# A nanobody against a bacterial Toprim domain protein

The target, a bacterial Toprim domain-containing protein: MDGERIVIVEGITDKRKIKKILAEDIEIICTHGTLGIERMEELILDYNLDERRVYILVDEDDSGYKLRKQLTAELPHAVHIYIDKAFREVAATPEPELARALLNRHFKVKSIYLI

The starting nanobody: QVQLQESGGGLVQAGGSLRLSCAAAGRTDNIALMGWFRQAPGKEREFVGTMFLEDGDTYYADSVKGRFIISRDNAKNTVYLQMNSLKPEDTAVYYCAALKMTGDPTKADVYWGQGTQVTVSS

Folding the sequences together gives this model.
């Protein structure tokens, strides 16, 4: 039995871009940067993250690496989605590259973005 | 690495039908998506429709939805485009495309055929 999928991103622009590309309804939550201990615990409880299939899609910059490390420590079951570090930010990643990264993790994407 | 060969183009009157074929040859493992694009003279290449090969799900441009149908023959590594109720604005060179995913999700290969001409007369 699979729990509901949920994607964790850093900011609202990331969320908007991913929602545009996806061909299915997926819950996406924003951390708005790195998290303190209390904020992390609230996020886990509020979204029931221990029971869900969690995907982490964050920037390939210093804050993104730190956030990914924090999330990994608390959510060892999470699946990681990476962008090409040449673009540094999820929001700055070309739509075809981001769509392919999502497709590689078995998300349904609008095929107009894949090519 | 992957070769795509379109066929089935030609001249047809408005309201008519035509079926295009695209045969994939070579290293066809890990092709995730095959589909069709078209380019009219003086215009940019535009999306027509695609099929995901794993589950057969299809997606179409609004301009062709309901008139064009993508299908496939897995035994022949061939994808088809059935074009019905053709209009003069469907006149274009039709290109087959294939997306081959590598092990690195940031590096994917897109392959294109040479194109086949479709002309719809009024």
């Amino acid at each position: 039995m699979d729990g509901e999928r949920i994607v964790i991103v850093e900011g609202i622009t990331d969320k908007r871009k991913i929602k545009k590309i996806l061909a299915e309804d997926i819950e996406i939550i924003c951390t708005h940067g790195t998290l303190g201990i209390e904020r992390m615990e609230e996020l886990i409880l509020d979204y029931n993250l221990d029971e869900r299939r969690v995907y982490i899609l964050v920037d390939e910059d210093d804050s993104g690496y730190k956030l990914r490390k924090q999330l990994t420590a608390e959510l060892p079951h999470a699946v990681h989605i990476y962008i090409d570090k040449a673009f540094r930010e999820v929001a700055a990643t070309p739509e075809p590259e981001l769509a392919r990264a999502l497709l590689n993790r078995h998300f349904k994407v609008k095929s107009i973005y894949l090519i | 690495q992957v070769q795509l060969q379109e066929s089935g183009g030609g001249l047809v009157q408005a309201g008519g039908s035509l079926r295009l074929s695209c045969a994939a040859a070579g290293r066809t493992d890990n092709i995730a998506l095959m589909g069709w694009f078209r380019q009219a003279p003086g215009k940019e290449r535009e999306f027509v429709g695609t099929m995901f090969l794993e589950d057969g799900d299809t997606y179409y441009a609004d301009s062709v939805k309901g008139r064009f149908i993508i299908s496939r023959d897995n035994a022949k590594n061939t994808v088809y485009l059935q074009m019905n109720s053709l209009k003069p604005e469907d006149t274009a060179v039709y290109y087959c495309a294939a997306l081959k995913m590598t092990g690195d999700p940031t590096k994917a290969d897109v392959y294109w055929g040479q194109g086949t001409q479709v002309t719809v007369s009024s």

The site lies near the end of the target sequence. It includes a helix bearing Arg100, Ala101, Leu103 and Asn104, a loop containing His106 and Lys108, and a largely hydrophobic tail with Ser111, Ile112, Leu114 and Ile115. At the start, the nanobody's CDR3 loop meets the helix, while all three CDR loops and several framework residues gather around the tail.

Every structure here, and every gain, loss or tie, is a computational estimate rather than a measurement. Residues are numbered sequentially along each chain, with no antibody numbering scheme. Mutations are always in the binder, and each mutant is compared with the parent sequence, the best design up to that point.

## Contacts with the helix and the tail

Binder Met101, in CDR3, rests against target Arg100. What happens if it becomes Leu?

Result: The mutation is predicted to destabilize the complex, and no reliable pose emerges. Branched leucine may fit beside the arginine less easily than flexible methionine.

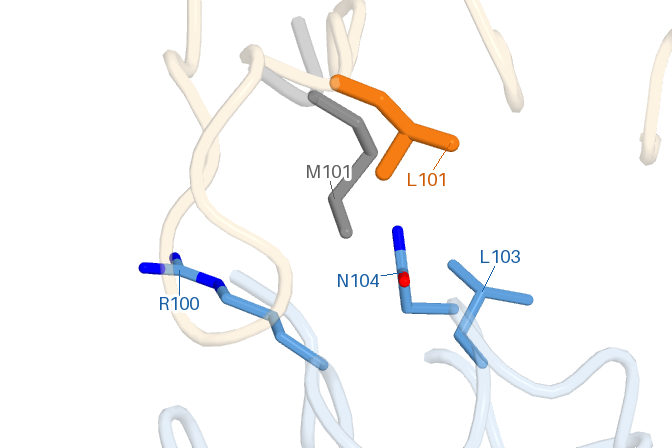
Binder Met101 to Leu near target Arg100, Leu103 and Asn104, with the old side chain gray, the new one orange and target residues blue. These views use one predicted model apiece and draw its polar contacts as dashes; only those that persist from model to model count as bonds in the text.

What about Leu33 to Lys, Asp57 to Glu and Pro105 to Ala together? Leu33, in CDR1, touches target Ser111, Leu114 and Ile115. Asp57, in CDR2, has no steady partner, and Pro105, in CDR3, lies against target Ala101 and Asn104.

Result: This mutant is less likely to bind, by the model, and its placement is uncertain. A charge beside the hydrophobic tail is a plausible cause, though the mutations cannot be separated.

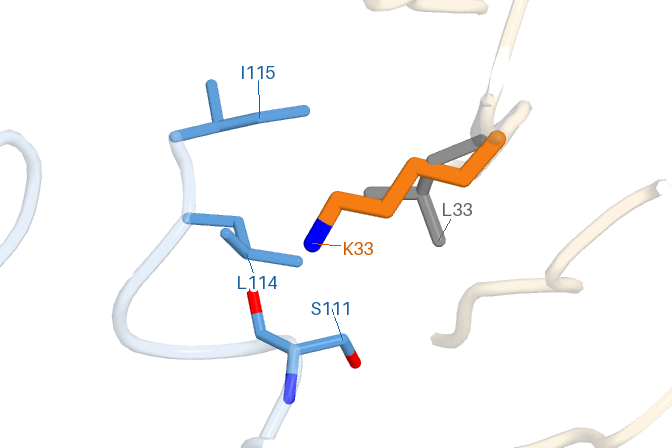
Binder Leu33 to Lys, overlaid on the parent pose near target Ser111, Leu114 and Ile115.

Binder Thr50, in CDR2, hydrogen-bonds to target Ser111, nearby Asp55 has no lasting contact, and Leu99, in CDR3, meets target Leu114. How does the complex respond to Thr50 to Ile, Asp55 to Leu and Leu99 to Phe?

Result: The combination is computed to be unfavorable, with no dependable pose. Isoleucine lacks threonine's hydroxyl, so a lost hydrogen bond may contribute.

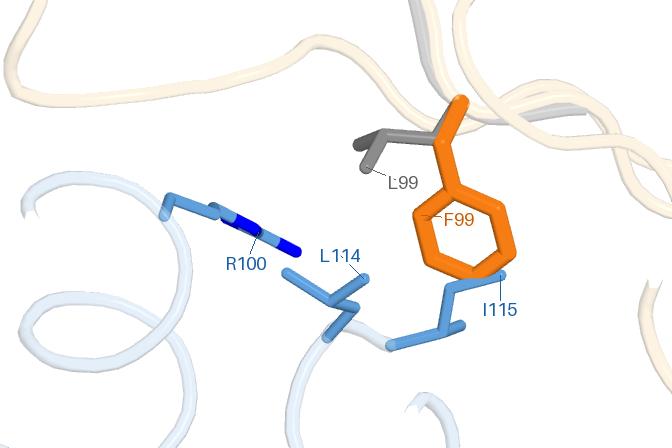
Binder Leu99 to Phe, overlaid on the parent pose near target Arg100, Leu114 and Ile115.

Binder Val110, late in CDR3, leans on target Ile115. What does Val110 to Leu do?

Result: It is predicted to diminish binding, and the nanobody is not placed with confidence. Both residues are hydrophobic, so the longer side chain may be a poor fit with the loop as it stands.

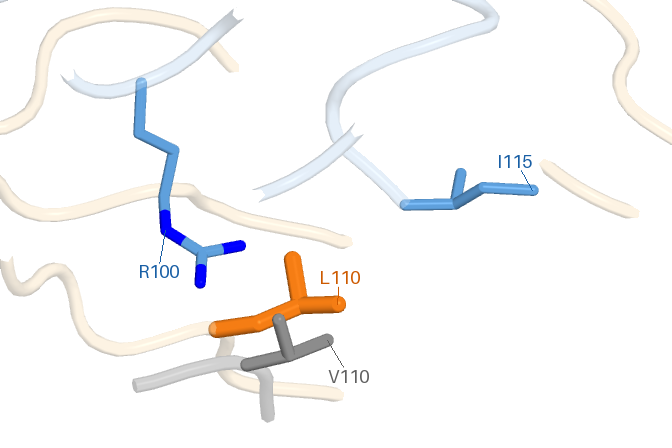
Binder Val110 to Leu near target Arg100 and Ile115.

And Asp57 to Asn, Pro105 to Phe and Val110 to Ala? Asp57 is unengaged, Pro105 touches target Ala101 and Asn104, and Val110 touches target Ile115.

Result: The mutant is predicted to destabilize the complex. With no trustworthy pose, the contacts cannot explain why. The starting design remains the parent sequence.

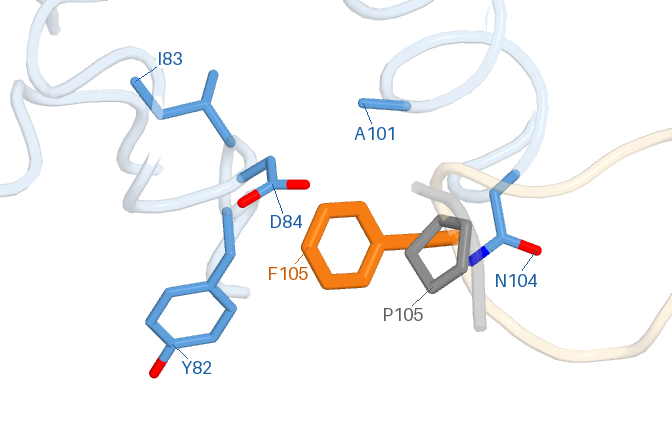
Binder Pro105 to Phe near target Tyr82, Ala101 and Asn104.

## CDR3 along the helix

Binder Asp104 and Lys107 have no steady target partners, while Val110 contacts target Ile115. What follows from Asp104 to Gly, Lys107 to Pro and Val110 to Leu?

Result: The mutant is predicted to boost binding greatly and becomes the parent sequence. The pose shifts. Gly104 forms a backbone hydrogen bond with target Asn104, Pro107 settles on target Arg100 and Ala101, and Leu110 meets that same arginine. Binder Ala32, Arg45 and Phe47 gain contacts with target Leu103, Ile115 and Ser111, respectively, while binder Leu33 and Phe52 give up some hold on the tail.

Glycine permits unusual backbone angles and proline restricts them, so together they may shape CDR3 to follow the helix. Val110 to Leu was unfavorable alone, so it either depends on the other mutations or is carried by them.

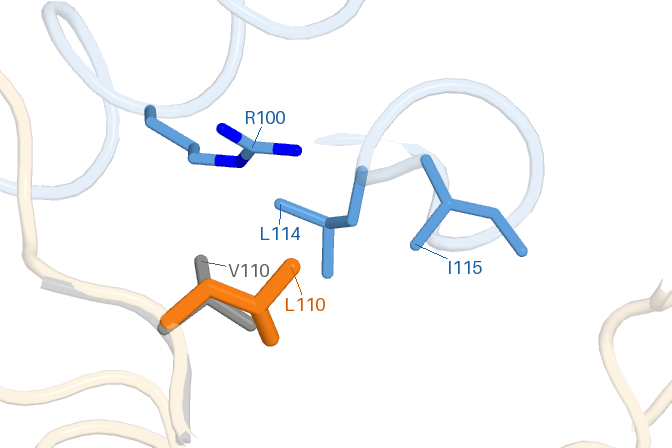
Binder Val110 to Leu near target Arg100, Leu114 and Ile115, with the earlier binder overlaid on the mutant's pose.

In this pose, binder Pro105 sits against target Tyr82. What if it becomes Asn?

Result: The mutation is computed to be favorable and joins the parent sequence. Asn105 keeps the tyrosine contact and adds a hydrogen bond to target Arg105. Its amide can accept a bond from arginine, which proline's ring cannot, and this probably explains the gain.

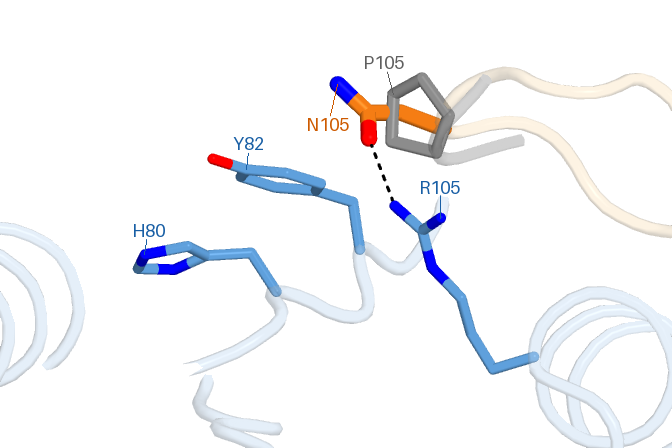
Binder Pro105 to Asn near target His80, Tyr82 and Arg105.

Binder Met101 now touches target Asn104 and His106. How does Met101 to Leu fare in these surroundings?

Result: Predicted binding is essentially unchanged, and the parent sequence stays. Leu101 keeps the asparagine contact but loses the histidine, while binder Pro107 picks up target Glu97. A mutation that was unfavorable earlier is now tolerated, perhaps because the position faces different neighbors.

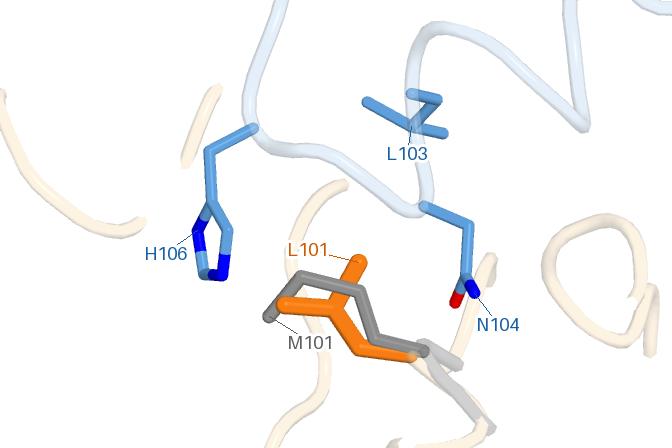
Binder Met101 to Leu near target Leu103, Asn104 and His106.

## The three CDRs around target Leu103

Binder Leu33 contacts target Leu114, Phe52 in CDR2 lies on target Leu103 and Lys108, and Thr106 makes a backbone hydrogen bond with target Asn104. What comes of Leu33 to Asp, Phe52 to Tyr and Thr106 to Ser?

Result: This mutant is far less likely to bind, by the model, and has no convincing pose. The aspartate is the leading suspect, since burying a charge against leucine is costly.

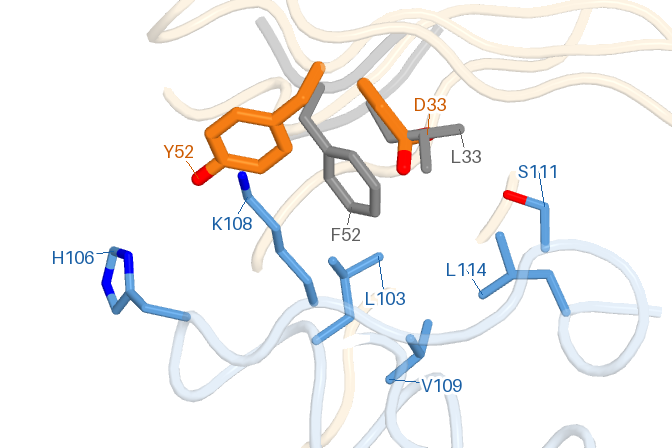
Binder Phe52 to Tyr and Leu33 to Asp, overlaid on the parent pose near target Leu103, Lys108 and Leu114.

Binder Ala108 shares a backbone-to-backbone hydrogen bond with target Arg100 and nestles against target Leu103. What is the effect of Ala108 to Glu?

Result: It is predicted to destabilize the complex severely, leaving no reliable pose. Although glutamate could in principle pair with arginine, backbones this close probably leave little room for a long, charged side chain.

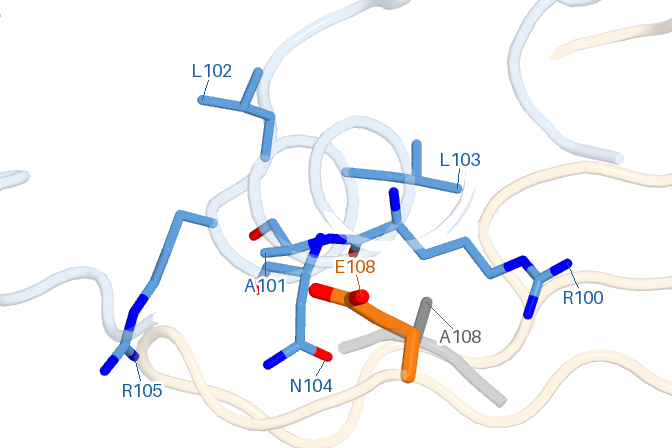
Binder Ala108 to Glu, overlaid on the parent pose near target Arg100, Leu103 and Asn104.

What about Phe52 to Asp, Thr106 to Asn and Leu110 to Trp? Phe52 covers target Leu103 and Lys108, Thr106 bonds to target Asn104, and Leu110 touches target Arg100.

Result: The set is computed to be highly unfavorable, and the model cannot settle on a pose. Losing the ring over the target's leucine may matter, as may crowding by tryptophan.

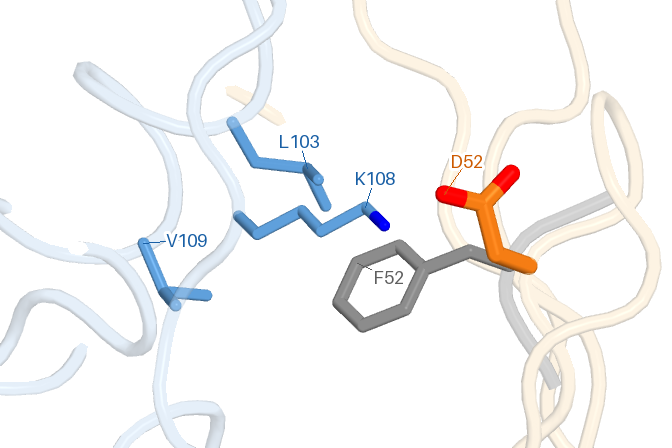
Binder Phe52 to Asp, overlaid on the parent pose near target Leu103, Lys108 and Val109.

Binder Pro107 rests on target Arg100 and Ala101. What happens with Gly in its place?

Result: The mutation is predicted to diminish binding sharply. Gly107 holds no steady contact and the pose shifts. Binder Thr106 finds target Glu97 and Ala101, but the contacts gained earlier by binder Ala32, Arg45 and Phe47 disappear. This single change suggests that proline supplies both a packing surface and a loop shape on which distant contacts depend.

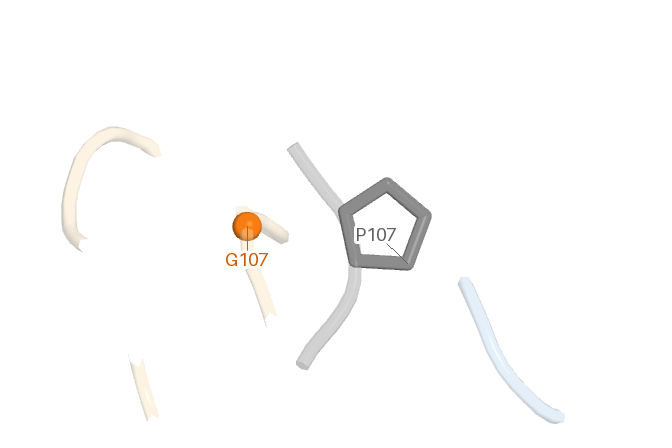
Binder Pro107 to Gly, with the parent overlaid on the mutant's pose and no target residue near enough to be drawn.

Binder Thr102 hydrogen-bonds to target Asn104 through both backbone and side chain, Gly103 has no steady partner, and Leu110 meets target Arg100. How do Thr102 to Tyr, Gly103 to Pro and Leu110 to Val fare?

Result: By the model, this mutant is much less likely to bind. Tyr102 only grazes the asparagine, Pro103 finds no partner, and Val110 merely brushes target Arg100 and Ile115. The pose shifts, with binder Leu33 and Phe52 moving toward the tail and the same Ala32, Arg45 and Phe47 contacts lost. Broken hydrogen bonds and a reshaped loop could both contribute.

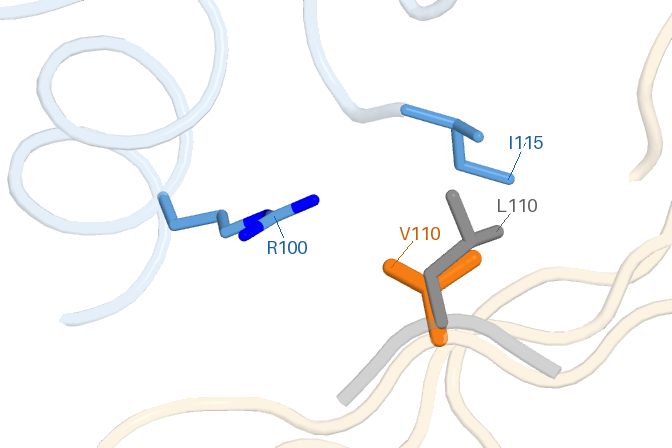
Binder Leu110 to Val near target Arg100 and Ile115, with the parent overlaid on the mutant's pose.

Binder Ala32, in CDR1, touches target Leu103, Asp55 forms a salt bridge with target Lys108, and Ala108 sits against target Arg100 and Leu103. What do Ala32 to Ile, Asp55 to Gln and Ala108 to Asn bring?

Result: They are predicted to destabilize the complex greatly, and no clear pose remains. Enlarging both alanines may crowd the target's leucine, and neutral glutamine cannot form the salt bridge.

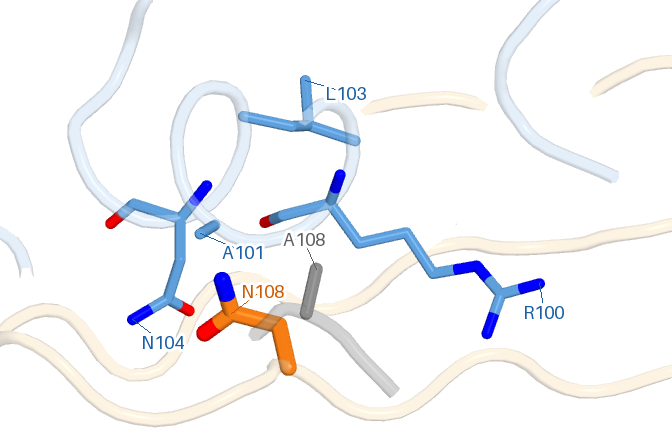
Binder Ala108 to Asn, overlaid on the parent pose near target Arg100, Leu103 and Asn104.

And Asp57 to Ser with Pro107 to Met? Asp57 now also pairs with target Lys108, while Pro107 lies on target Arg100 and Ala101.

Result: The pair is computed to be strongly unfavorable, with the placement left in doubt. Methionine, like glycine, lacks proline's backbone constraint, though the lost charge may be responsible too.

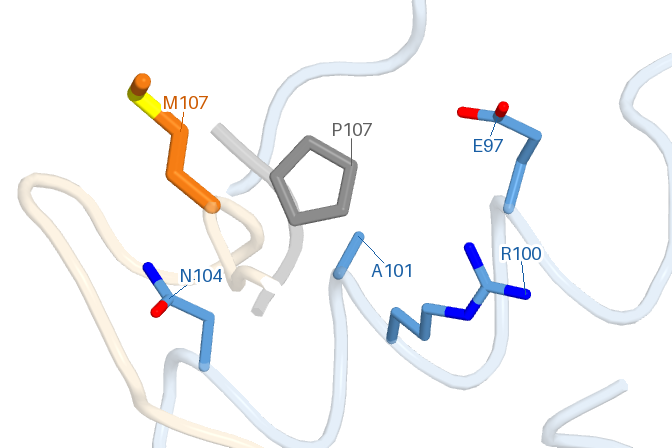
Binder Pro107 to Met, overlaid on the parent pose near target Glu97, Arg100 and Ala101.

## The target's Lys108 loop and its flanks

Binder Phe52 contacts target Leu103 and Lys108, and Asp55 pairs with that lysine. What follows from Phe52 to Trp and Asp55 to Gln?

Result: A large drop in binding is predicted. Trp52 touches target Leu103 and Val109 but leaves the lysine, and Gln55 has no steady partner. The salt bridge from binder Asp57 also goes, as do the Ala32 and Arg45 contacts, though binder Leu110 gains target Ile115. The larger ring and the missing charge may together loosen CDR2's grip on the lysine.

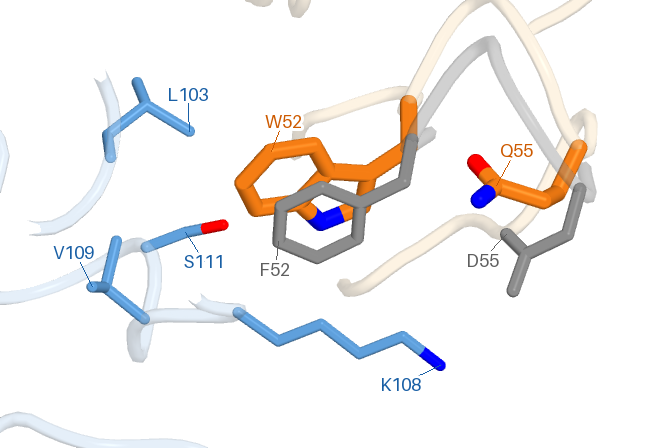
Binder Phe52 to Trp and Asp55 to Gln near target Leu103, Lys108 and Val109.

Binder Met101 touches target Asn104 and His106, and Gly104 makes a backbone hydrogen bond with that asparagine. What about Met101 to His with Gly104 to Ser?

Result: The mutant is about as likely to bind as the parent sequence, by the model, and is not carried forward. His101 lies against target His106 and hydrogen-bonds to it and to the backbone of target Leu103. Ser104 keeps the backbone bond, and binder Thr102 adds packing against target Asn104. The new bonds may only repay the cost of removing water from polar groups.

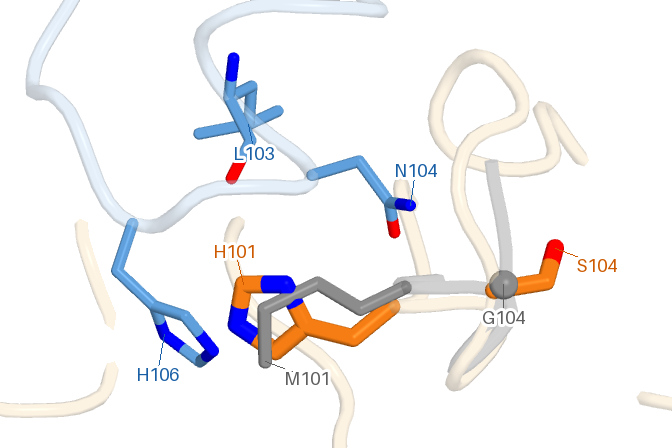
Binder Met101 to His and Gly104 to Ser near target Leu103, Asn104 and His106.

Binder Phe52 lies on target Leu103 and Lys108, and Leu99 now touches target Arg100, Leu103 and Leu114. How does the complex respond to Phe52 to Tyr and Leu99 to Phe?

Result: The pair is predicted to stabilize the complex, and this mutant becomes the parent sequence. Tyr52 keeps the ring's contacts and adds a hydrogen bond to the backbone of target Val109. Phe99 retains leucine's partners and reaches target Ile115, while binder Pro107 gains target Glu97. Each mutation plausibly extends an existing fit, but neither is tested alone. Both appeared earlier in unfavorable mutants, where the accompanying mutations or a different pose may have masked their value.

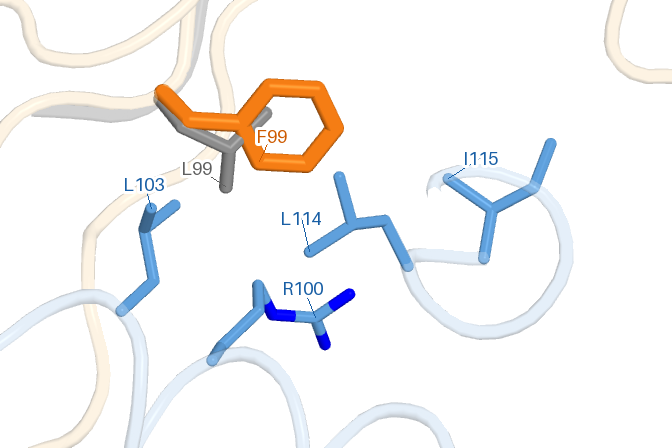
Binder Leu99 to Phe near target Arg100, Leu103, Leu114 and Ile115.

Binder Leu33 still contacts target Leu114. What does Leu33 to Thr do?

Result: The mutation is computed to be unfavorable. Thr33 leaves that leucine and only skims target Leu103. Binder Arg45 loses target Ile115, and binder Thr50 loses its hold on target Ser111. As the lysine and aspartate mutants also suggest, this position seems to need a sizeable hydrophobic side chain.

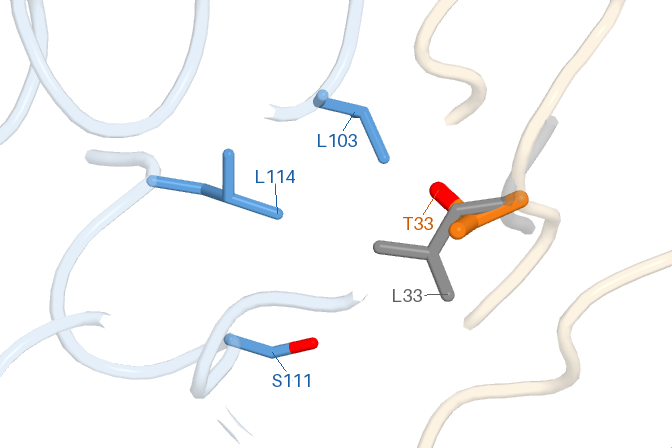
Binder Leu33 to Thr near target Leu103, Ser111 and Leu114.

## The whole interface

The best design carries Phe52 to Tyr, Leu99 to Phe, Asp104 to Gly, Pro105 to Asn, Lys107 to Pro and Val110 to Leu. By the model, it is far more likely to bind than the starting nanobody, and its interface is predicted with confidence.

Its sequence: QVQLQESGGGLVQAGGSLRLSCAAAGRTDNIALMGWFRQAPGKEREFVGTMYLEDGDTYYADSVKGRFIISRDNAKNTVYLQMNSLKPEDTAVYYCAAFKMTGGNTPADLYWGQGTQVTVSS

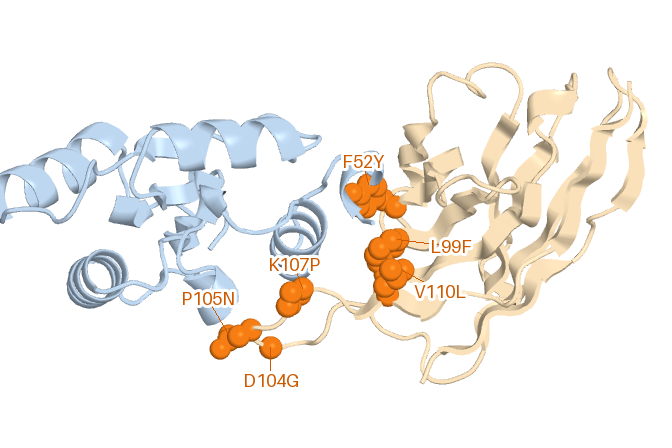
The final complex, with the target pale blue, the binder pale orange and side chains that differ from the start shown as orange spheres.

Along the target's helix, the predictions favor a closely fitted CDR3: Pro107 against target Glu97, Arg100 and Ala101, and a small Ala108 beside target Arg100 and Leu103. Binder Thr102, Gly104 and Thr106 offer backbone hydrogen bonds to target Asn104, and Asn105 offers a polar partner to target Arg105. Binder position 101 is more permissive in this pose, and Leu110 has no steady contact in the final model.

Over target Leu103 and the tail, they favor nonpolar surface from binder Ala32, Leu33 and Phe99, supported by framework Phe37, Arg45, Phe47 and Trp112, with Thr50 hydrogen-bonding to target Ser111. At target Lys108, they favor acidic partners at binder positions 55 and 57, next to a tyrosine at 52 that also reaches the target's backbone.

The changes to avoid, by these predictions, are replacing binder Pro107, enlarging Ala108 and putting a polar or charged residue at position 33. Stripping the acids or the ring from CDR2 also looks costly, although that evidence comes only from combined mutations.